Designing a minibinder against a Rothia glycosyl transferase family 28 C-terminal domain-containing protein

Target sequence: MSEEKAQSPEQVPAYDLVVSLGTDHHKFDRLISWVDAYLADRPQIKALVQHGFTDPPKHAEAVERMPRNELLELYRAAKVVLVQGGPGSILDAREVGAIPLAVPRVAELDEVVDNHQVEFSRVMQTHGETIVVTSPEDLRHKLDAALADPGSLRGTYRVPGSDQASDNLSVELKTLGTAHNSGFLRRAVHIISGLRSR

Starting binder sequence: MSYDFFLRLFSSGAYDALWFLMYLYVRADSEEDRAELRELMAQALEKYAKEKGIPEEELRRLIREIRKAGTEEMFVKILKFLAKHR

Here is the predicted structure of the unmutated complex.
């Protein structure tokens, strides 16, 4: 039951599947139902669901919420990452090199206030940043394929800029640092510096 | 903020620059940072539109639309604009 608070990637539990419903207060029962239906007859799959405001799954380990850094390390160790189709969830997975499966929330089911997740996730899919899942049957096929070949859903880390862009930013910031700093530039330098130490 | 700085920073052009700004936007701590990031997105779009020869009216329409948009809608409109004018 107890796990150490401080952790390295080698000590983080390695689930086969990590699911995140995000932080939206609307319930997303549909995604939980699809995940439970998939896992009900697959007890060999070790799965964790961060379920937020939605009732927890029956066939997976569950946590209501966790620090973002902890969730990212679980994504890094997981074979498959499945998320709700919002920008924060998709970008979080990409930050650690996972190409997530995404189920967009829909307003007609009171899962979100408007329908821009469907369009957003599909546009992100055309750029190779996620794979949109449209039905329980679609989820089964994509989970079966992904769990059989987890490398297919790993890509380069999608961090701000390439190594060349990071080097260029460092040079530009040295020339700007004596003139003035905005909060935005300081945050950007901090994030890029942390990512380069990976 | 220098718009050219961001485009040079991201060698593959406007998509990578806007990906970077979206990344910072979803992690912003304050509405002041989000407002600054929206302005930088608009500046990046203006540079892109000039480079591609996109009519100034089309760019201004996009800027008006995203000014009032929530996060997903804003990102969708930007990404579709970039895809339309690749």
């Amino acid at each position: 039951m107890s796990e150490e608070k401080a952790q390295s990637p080698e000590q983080v539990p390695a689930y086969d599947l990590v699911v995140s419903l995000g932080t939206d207060h609307h319930k997303f029962d549909r995604l939980i139902s699809w995940v439970d239906a998939y896992l009900a007859d697959r007890p060999q799959i070790k799965a964790l669901v961060q379920h937020g405001f939605t009732d927890p799954p029956k066939h997976a380990e569950a946590v209501e919420r966790m620090p973002r850094n902890e969730l990212l390390e679980l994504y890094r160790a997981a074979k498959v990452v499945l998320v709700q189709g919002g920008p924060g969830s998709i970008l979080d997975a990409r930050e650690v090199g996972a190409i997530p499966l995404a189920v967009p929330r829909v307003a007609e089911l009171d899962e979100v206030v408007d329908n821009h997740q469907v369009e957003f996730s599909r546009v992100m899919q055309t750029h190779g940043e996620t794979i949109v899942v449209t039905s329980p049957e679609d989820l089964r096929h994509k989970l079966d394929a992904a769990l059989a070949d987890p490398g297919s859903l790993r890509g380069t880390y999608r961090v701000p800029g390439s190594d060349q862009a990071s080097d260029n930013l460092s040079v530009e910031l040295k020339t700007l640092g004596t003139a003035h700093n905005s909060g935005f530039l300081r945050r950007a330098v901090h994030i890029i510096s942390g990512l380069r130490s990976r | 903020m220098s718009y050219d700085f961001f485009l040079r920073l991201f060698s593959s052009g406007a998509y990578d620059a806007l990906w970077f700004l979206m990344y910072l936007y979803v992690r912003a701590d304050s509405e002041e940072d989000r407002a600054e990031l929206r302005e930088l997105m608009a500046q990046a779009l203006e540079k892109y539109a000039k480079e591609k020869g996109i009519p100034e009216e089309e760019l201004r329409r996009l800027i008006r639309e995203i000014r009032k948009a929530g996060t997903e809608e804003m990102f969708v409109k930007i990404l579709k604009f970039l895809a339309k004018h690749r």

All structures and effects on binding here are computational predictions, not measurements.

Q: In the model, does M22→I in binder helix 2 tighten or loosen the complex?

A: It loosens the modelled complex, so the starting design stays. M22 only grazes target L91, yet the mutant has no reliable pose. So faint a contact does not explain the loss.

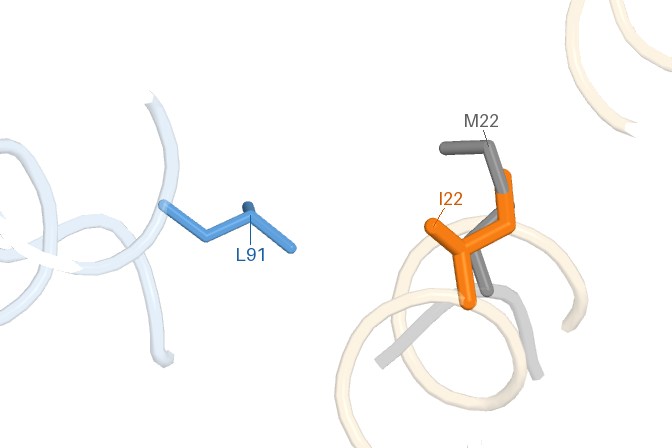
M22→I near target L91, with the old side chain gray, the new one orange and target residues blue. Only one of the repeated predictions is pictured each time, with dashes for its possible hydrogen bonds; the text follows the consensus of the predictions, so the two can differ.

Q: If binder helix 5 carried F75→Y and V76→A, would predicted binding get stronger?

A: No, it would weaken, and both are dropped. F75 rests on target P87 and F120, and V76 on target E119 and F120. The mutant cannot be placed confidently. Either the added hydroxyl or the smaller alanine may spoil this packing.

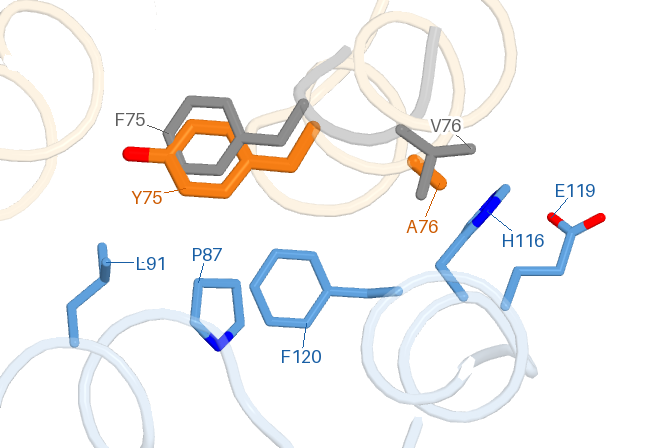
F75→Y and V76→A near target P87, E119 and F120.

Q: Does predicted binding get worse or better with L9→V in binder helix 1?

A: Most likely neither, so L9 stays. Leucine skims target A165 and L169. Valine packs against both and E172, with a backbone hydrogen bond to target N168. Binder K80 loses its packing on target E119, perhaps offsetting this.

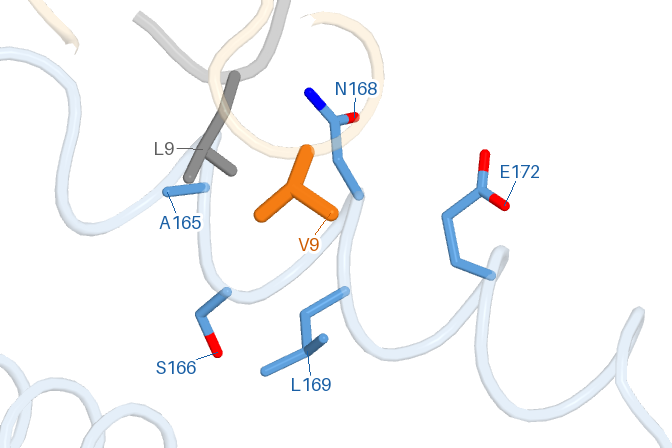
L9→V near target A165, N168, L169 and E172.

Q: With T71→M in binder helix 5, is predicted binding stronger or weaker?

A: Stronger, and this becomes the best design so far. Threonine hardly reaches target P87, whereas methionine packs against it, probably because a longer nonpolar chain suits the proline ring. The pose shifts, and binder R27 loses its salt bridge to target E95.

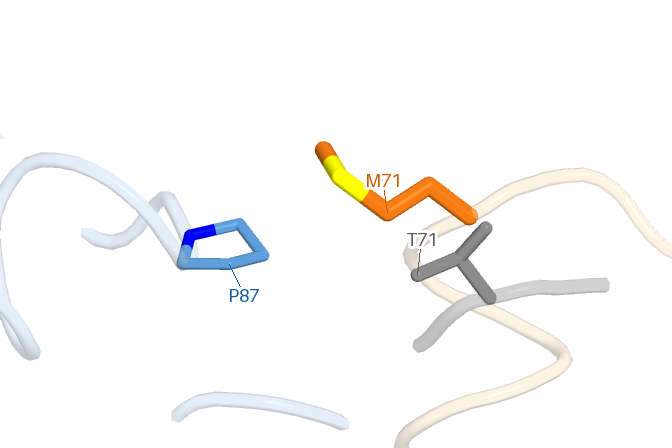
T71→M beside target P87.

Q: Should I prioritize a mutant with F6→L in binder helix 1, F10→V in the following loop and L21→H in helix 2?

A: No, predicted binding falls sharply, and none is kept. F6 brushes target L169 and L185, F10 packs on target F184 and L185, and L21 has no steady partner. No reliable pose remains. Lost hydrophobic bulk or a disturbed binder core could be responsible, but no single mutation can be blamed.

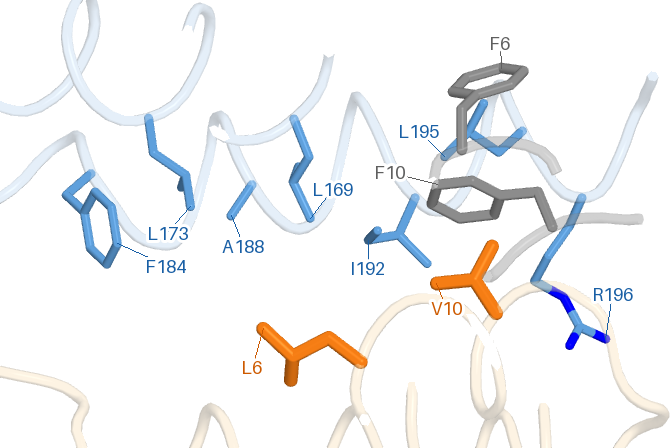
F6→L and F10→V near target L169 and F184.

Q: Say we put W19→D into binder helix 2. Gain, loss or no real change in predicted binding?

A: A large loss, so W19 stays. Tryptophan lies against target L91, M124, E129 and R158, while the mutant finds no convincing pose. Aspartate likely fails by removing a broad ring and bringing negative charge near E129.

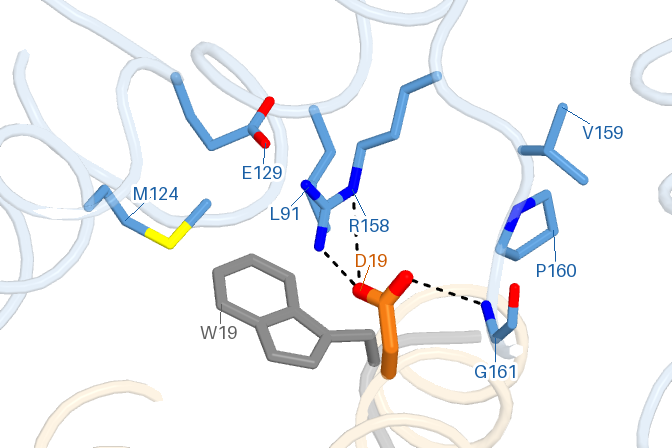
W19→D among target L91, M124, E129 and R158.

Q: Do Q43→M in binder helix 3, with E72→T and V76→T in helix 5, tighten or loosen the modelled complex?

A: They tighten it greatly, and all three are carried forward. Position 43 gives up its hydrogen bond to target R187. T72 keeps glutamate's contacts with target P87 and H116 and adds F120, while T76, like valine, packs on target E119 and F120. In the shifted pose, binder F5 gains target E172 and L185, and binder L79 gains M124. Removing a charge near F120 may help, but the credit cannot be divided.

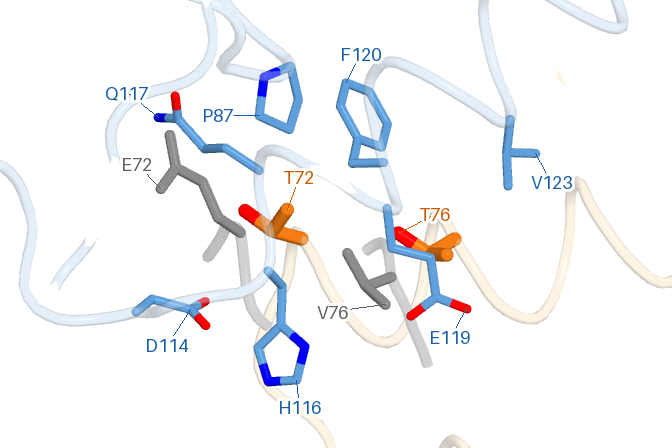
E72→T and V76→T near target P87, H116, E119 and F120.

Q: If binder helix 5 carried E73→L, would predicted binding get stronger?

A: Yes, and L73 joins the best design so far. Both side chains pack on target H116, and the pose shifts. Leucine may offer the histidine ring a better nonpolar surface, though the contacts alone do not settle this.

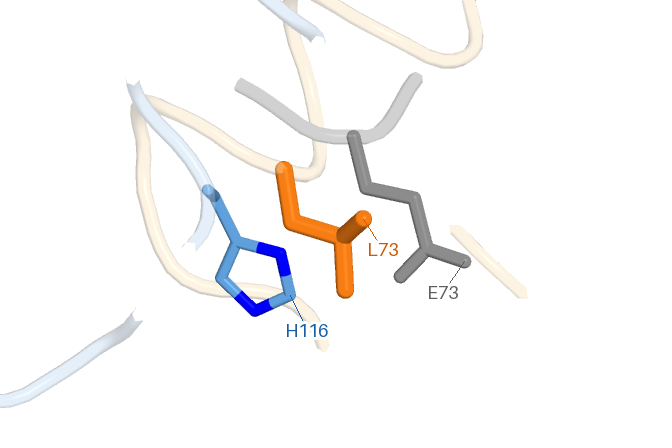
E73→L beside target H116.

Q: Does predicted binding get worse or better with W19→Y in binder helix 2?

A: Most likely neither, so tryptophan remains. As the pose shifts, tyrosine keeps target E129 and R158 but trades M124 and H127 for L91 and P160. Binder Y15 picks up target H127 and hydrogen-bonds to E129, possibly compensating for the smaller ring.

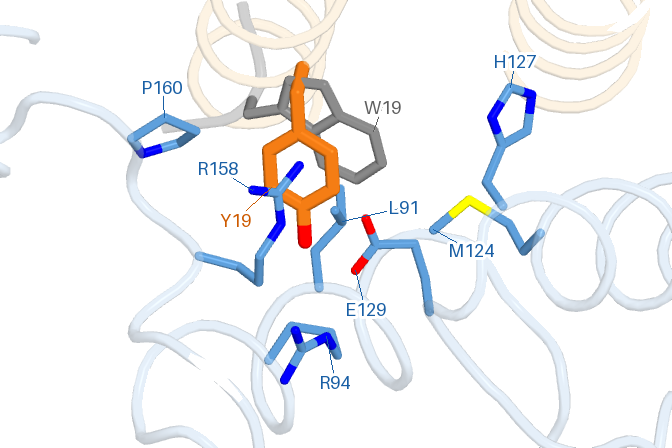
W19→Y among target L91, M124, H127, E129, R158 and P160.

Q: With V26→T in binder helix 2 and R67→F in helix 4, is predicted binding stronger or weaker?

A: Much weaker, and both are discarded. V26 sits against target P87, G88 and L91; in the shifted pose, threonine only grazes the last two. Position 67 has no steady target contact either way. A hydroxyl on this nonpolar patch is the likelier cause, though R67→F could act through the binder's fold.

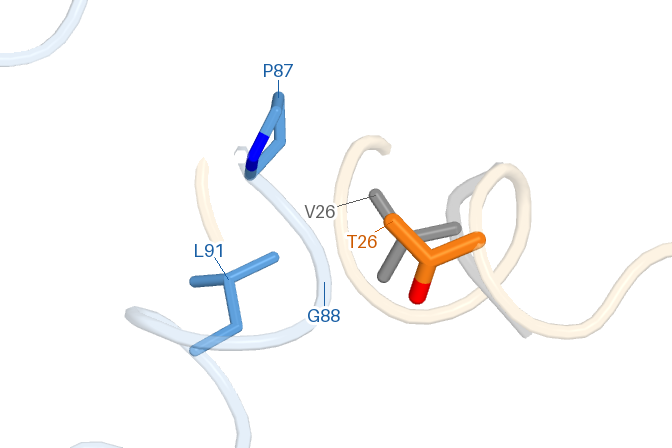
V26→T near target P87, G88 and L91, with the old binder laid onto the new pose.

Q: Should I prioritize L9→I in binder helix 1 together with S12→M in the following loop?

A: Yes, predicted binding rises, and both are kept. Neither old residue has a steady target contact at this stage. I9 packs on target N168, L169 and E172, and M12 reaches target G161. The pose shifts, and binder R8, I9 and S11 all hydrogen-bond to N168, the first two through the backbone. Anchoring this end plausibly helps, but V9 made similar contacts without benefit, so I9 alone cannot be credited.

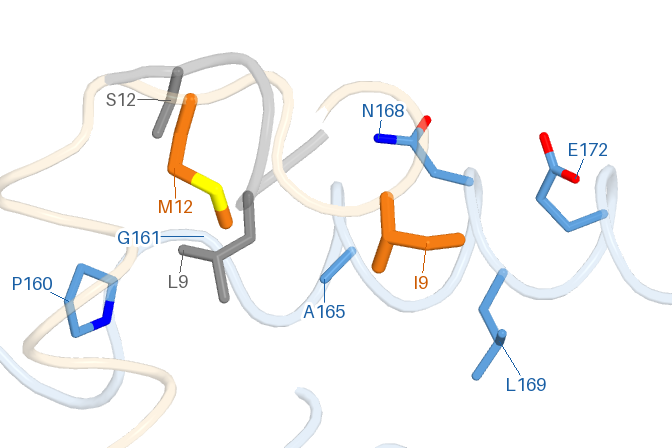
L9→I and S12→M near target G161, N168, L169 and E172, with the old binder laid onto the new pose.

Q: Say we repeat W19→Y, now that the binder has I9 and M12. Gain, loss or no real change in predicted binding?

A: A loss, so W19 stays. Tyrosine keeps target L91 and E129, hydrogen-bonding to the latter, but gives up M124, H127 and P160. Binder M12 also leaves target G161, and binder D16 leaves P160. The earlier tolerance for tyrosine seems to depend on the surrounding pose.

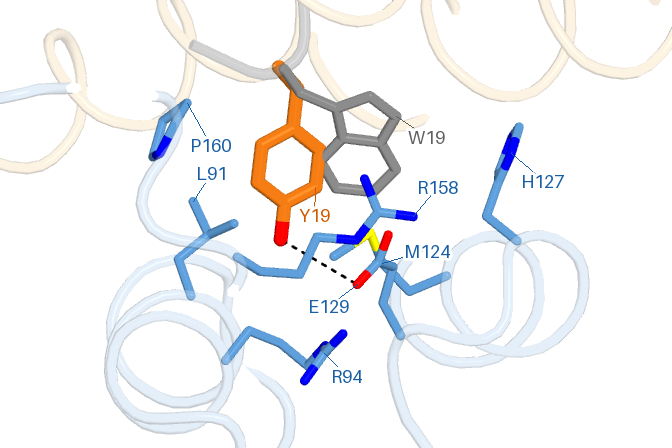
W19→Y near target L91, M124, H127, E129 and P160.

Q: Does L37→N in binder helix 3 tighten or loosen the modelled complex?

A: Neither, and L37 is retained. Leucine packs on target F184, whereas asparagine merely brushes target R187. Other binder residues near F184, such as L40, may make this contact dispensable.

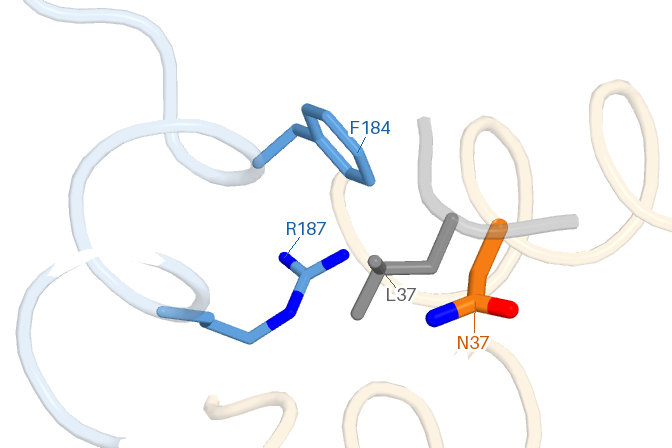
L37→N near target F184 and R187.

Q: If the binder carried R86→E at its C-terminus, would predicted binding get stronger?

A: No, it would stay about the same, so R86 remains. Arginine hydrogen-bonds to target H127, while glutamate has no steady partner. A bond from a chain end probably contributes little.

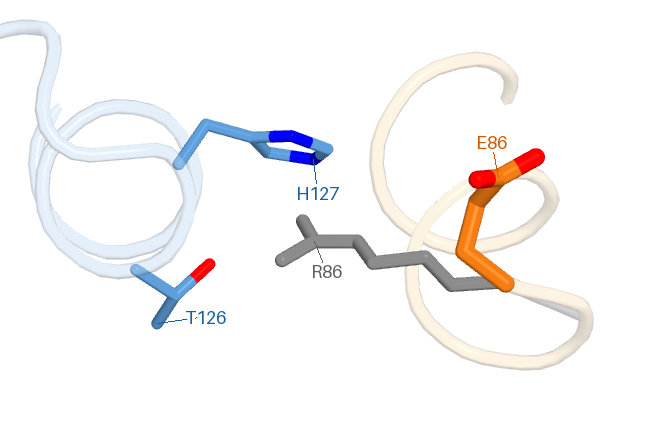
R86→E near target T126 and H127.

Q: Does predicted binding get worse or better with D16→N in binder helix 2, plus L82→F and A83→M in helix 5?

A: Worse, most likely, and none is kept. Position 16 still packs on target P160, position 82 still grazes target H127, and M83 packs on H127, which alanine scarcely reaches. Elsewhere, binder I9, F20 and Y23 lose packing on target N168, A165 and P160, respectively. That may explain the decline, without showing which mutation causes it.

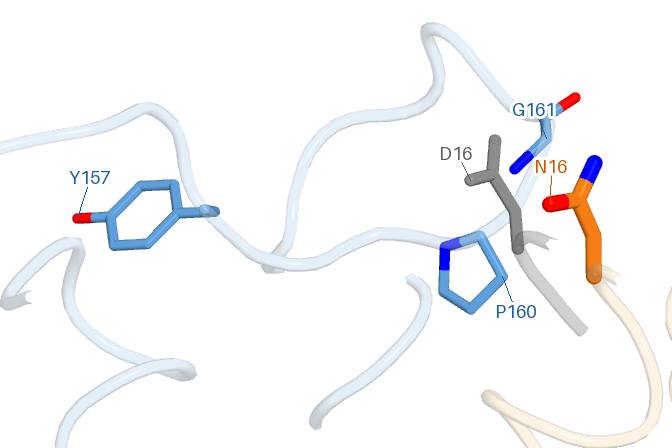
D16→N near target Y157, P160 and G161.

The best design overall carries L9→I, S12→M, Q43→M, T71→M, E72→T, E73→L and V76→T, and is predicted to bind far better than the start.

Final binder sequence: MSYDFFLRIFSMGAYDALWFLMYLYVRADSEEDRAELRELMAMALEKYAKEKGIPEEELRRLIREIRKAGMTLMFTKILKFLAKHR

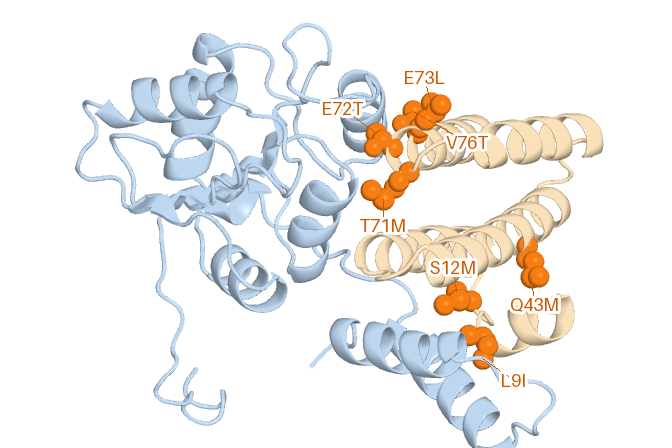
The final complex, with the target pale blue, the binder pale orange and side chains that differ from the start as orange spheres.

The predictions favor a large aromatic at binder position 19, most consistently tryptophan, against target L91, M124, H127, E129 and P160. Around target P87, H116 and F120, they favor uncharged binder side chains: nonpolar V26, M71, L73 and F75, with threonines at 72 and 76. Of these, only M71 and L73 show a benefit in isolation. Binder I9 and M12 are favored as a pair along the target stretch from G161 to E172.

Binder F20 and Y23 add aromatic packing, and R8, R27, D33 and K80 form salt bridges with target E172, E95, R187 and E119, respectively, though none is tested directly. Binder positions 37 and 86 appear tolerant. The predictions argue against aspartate at 19 and isoleucine at 22 and, less certainly because other mutations accompany them, against a hydroxyl at 26 or 75, alanine at 76, and shrinking F6 and F10.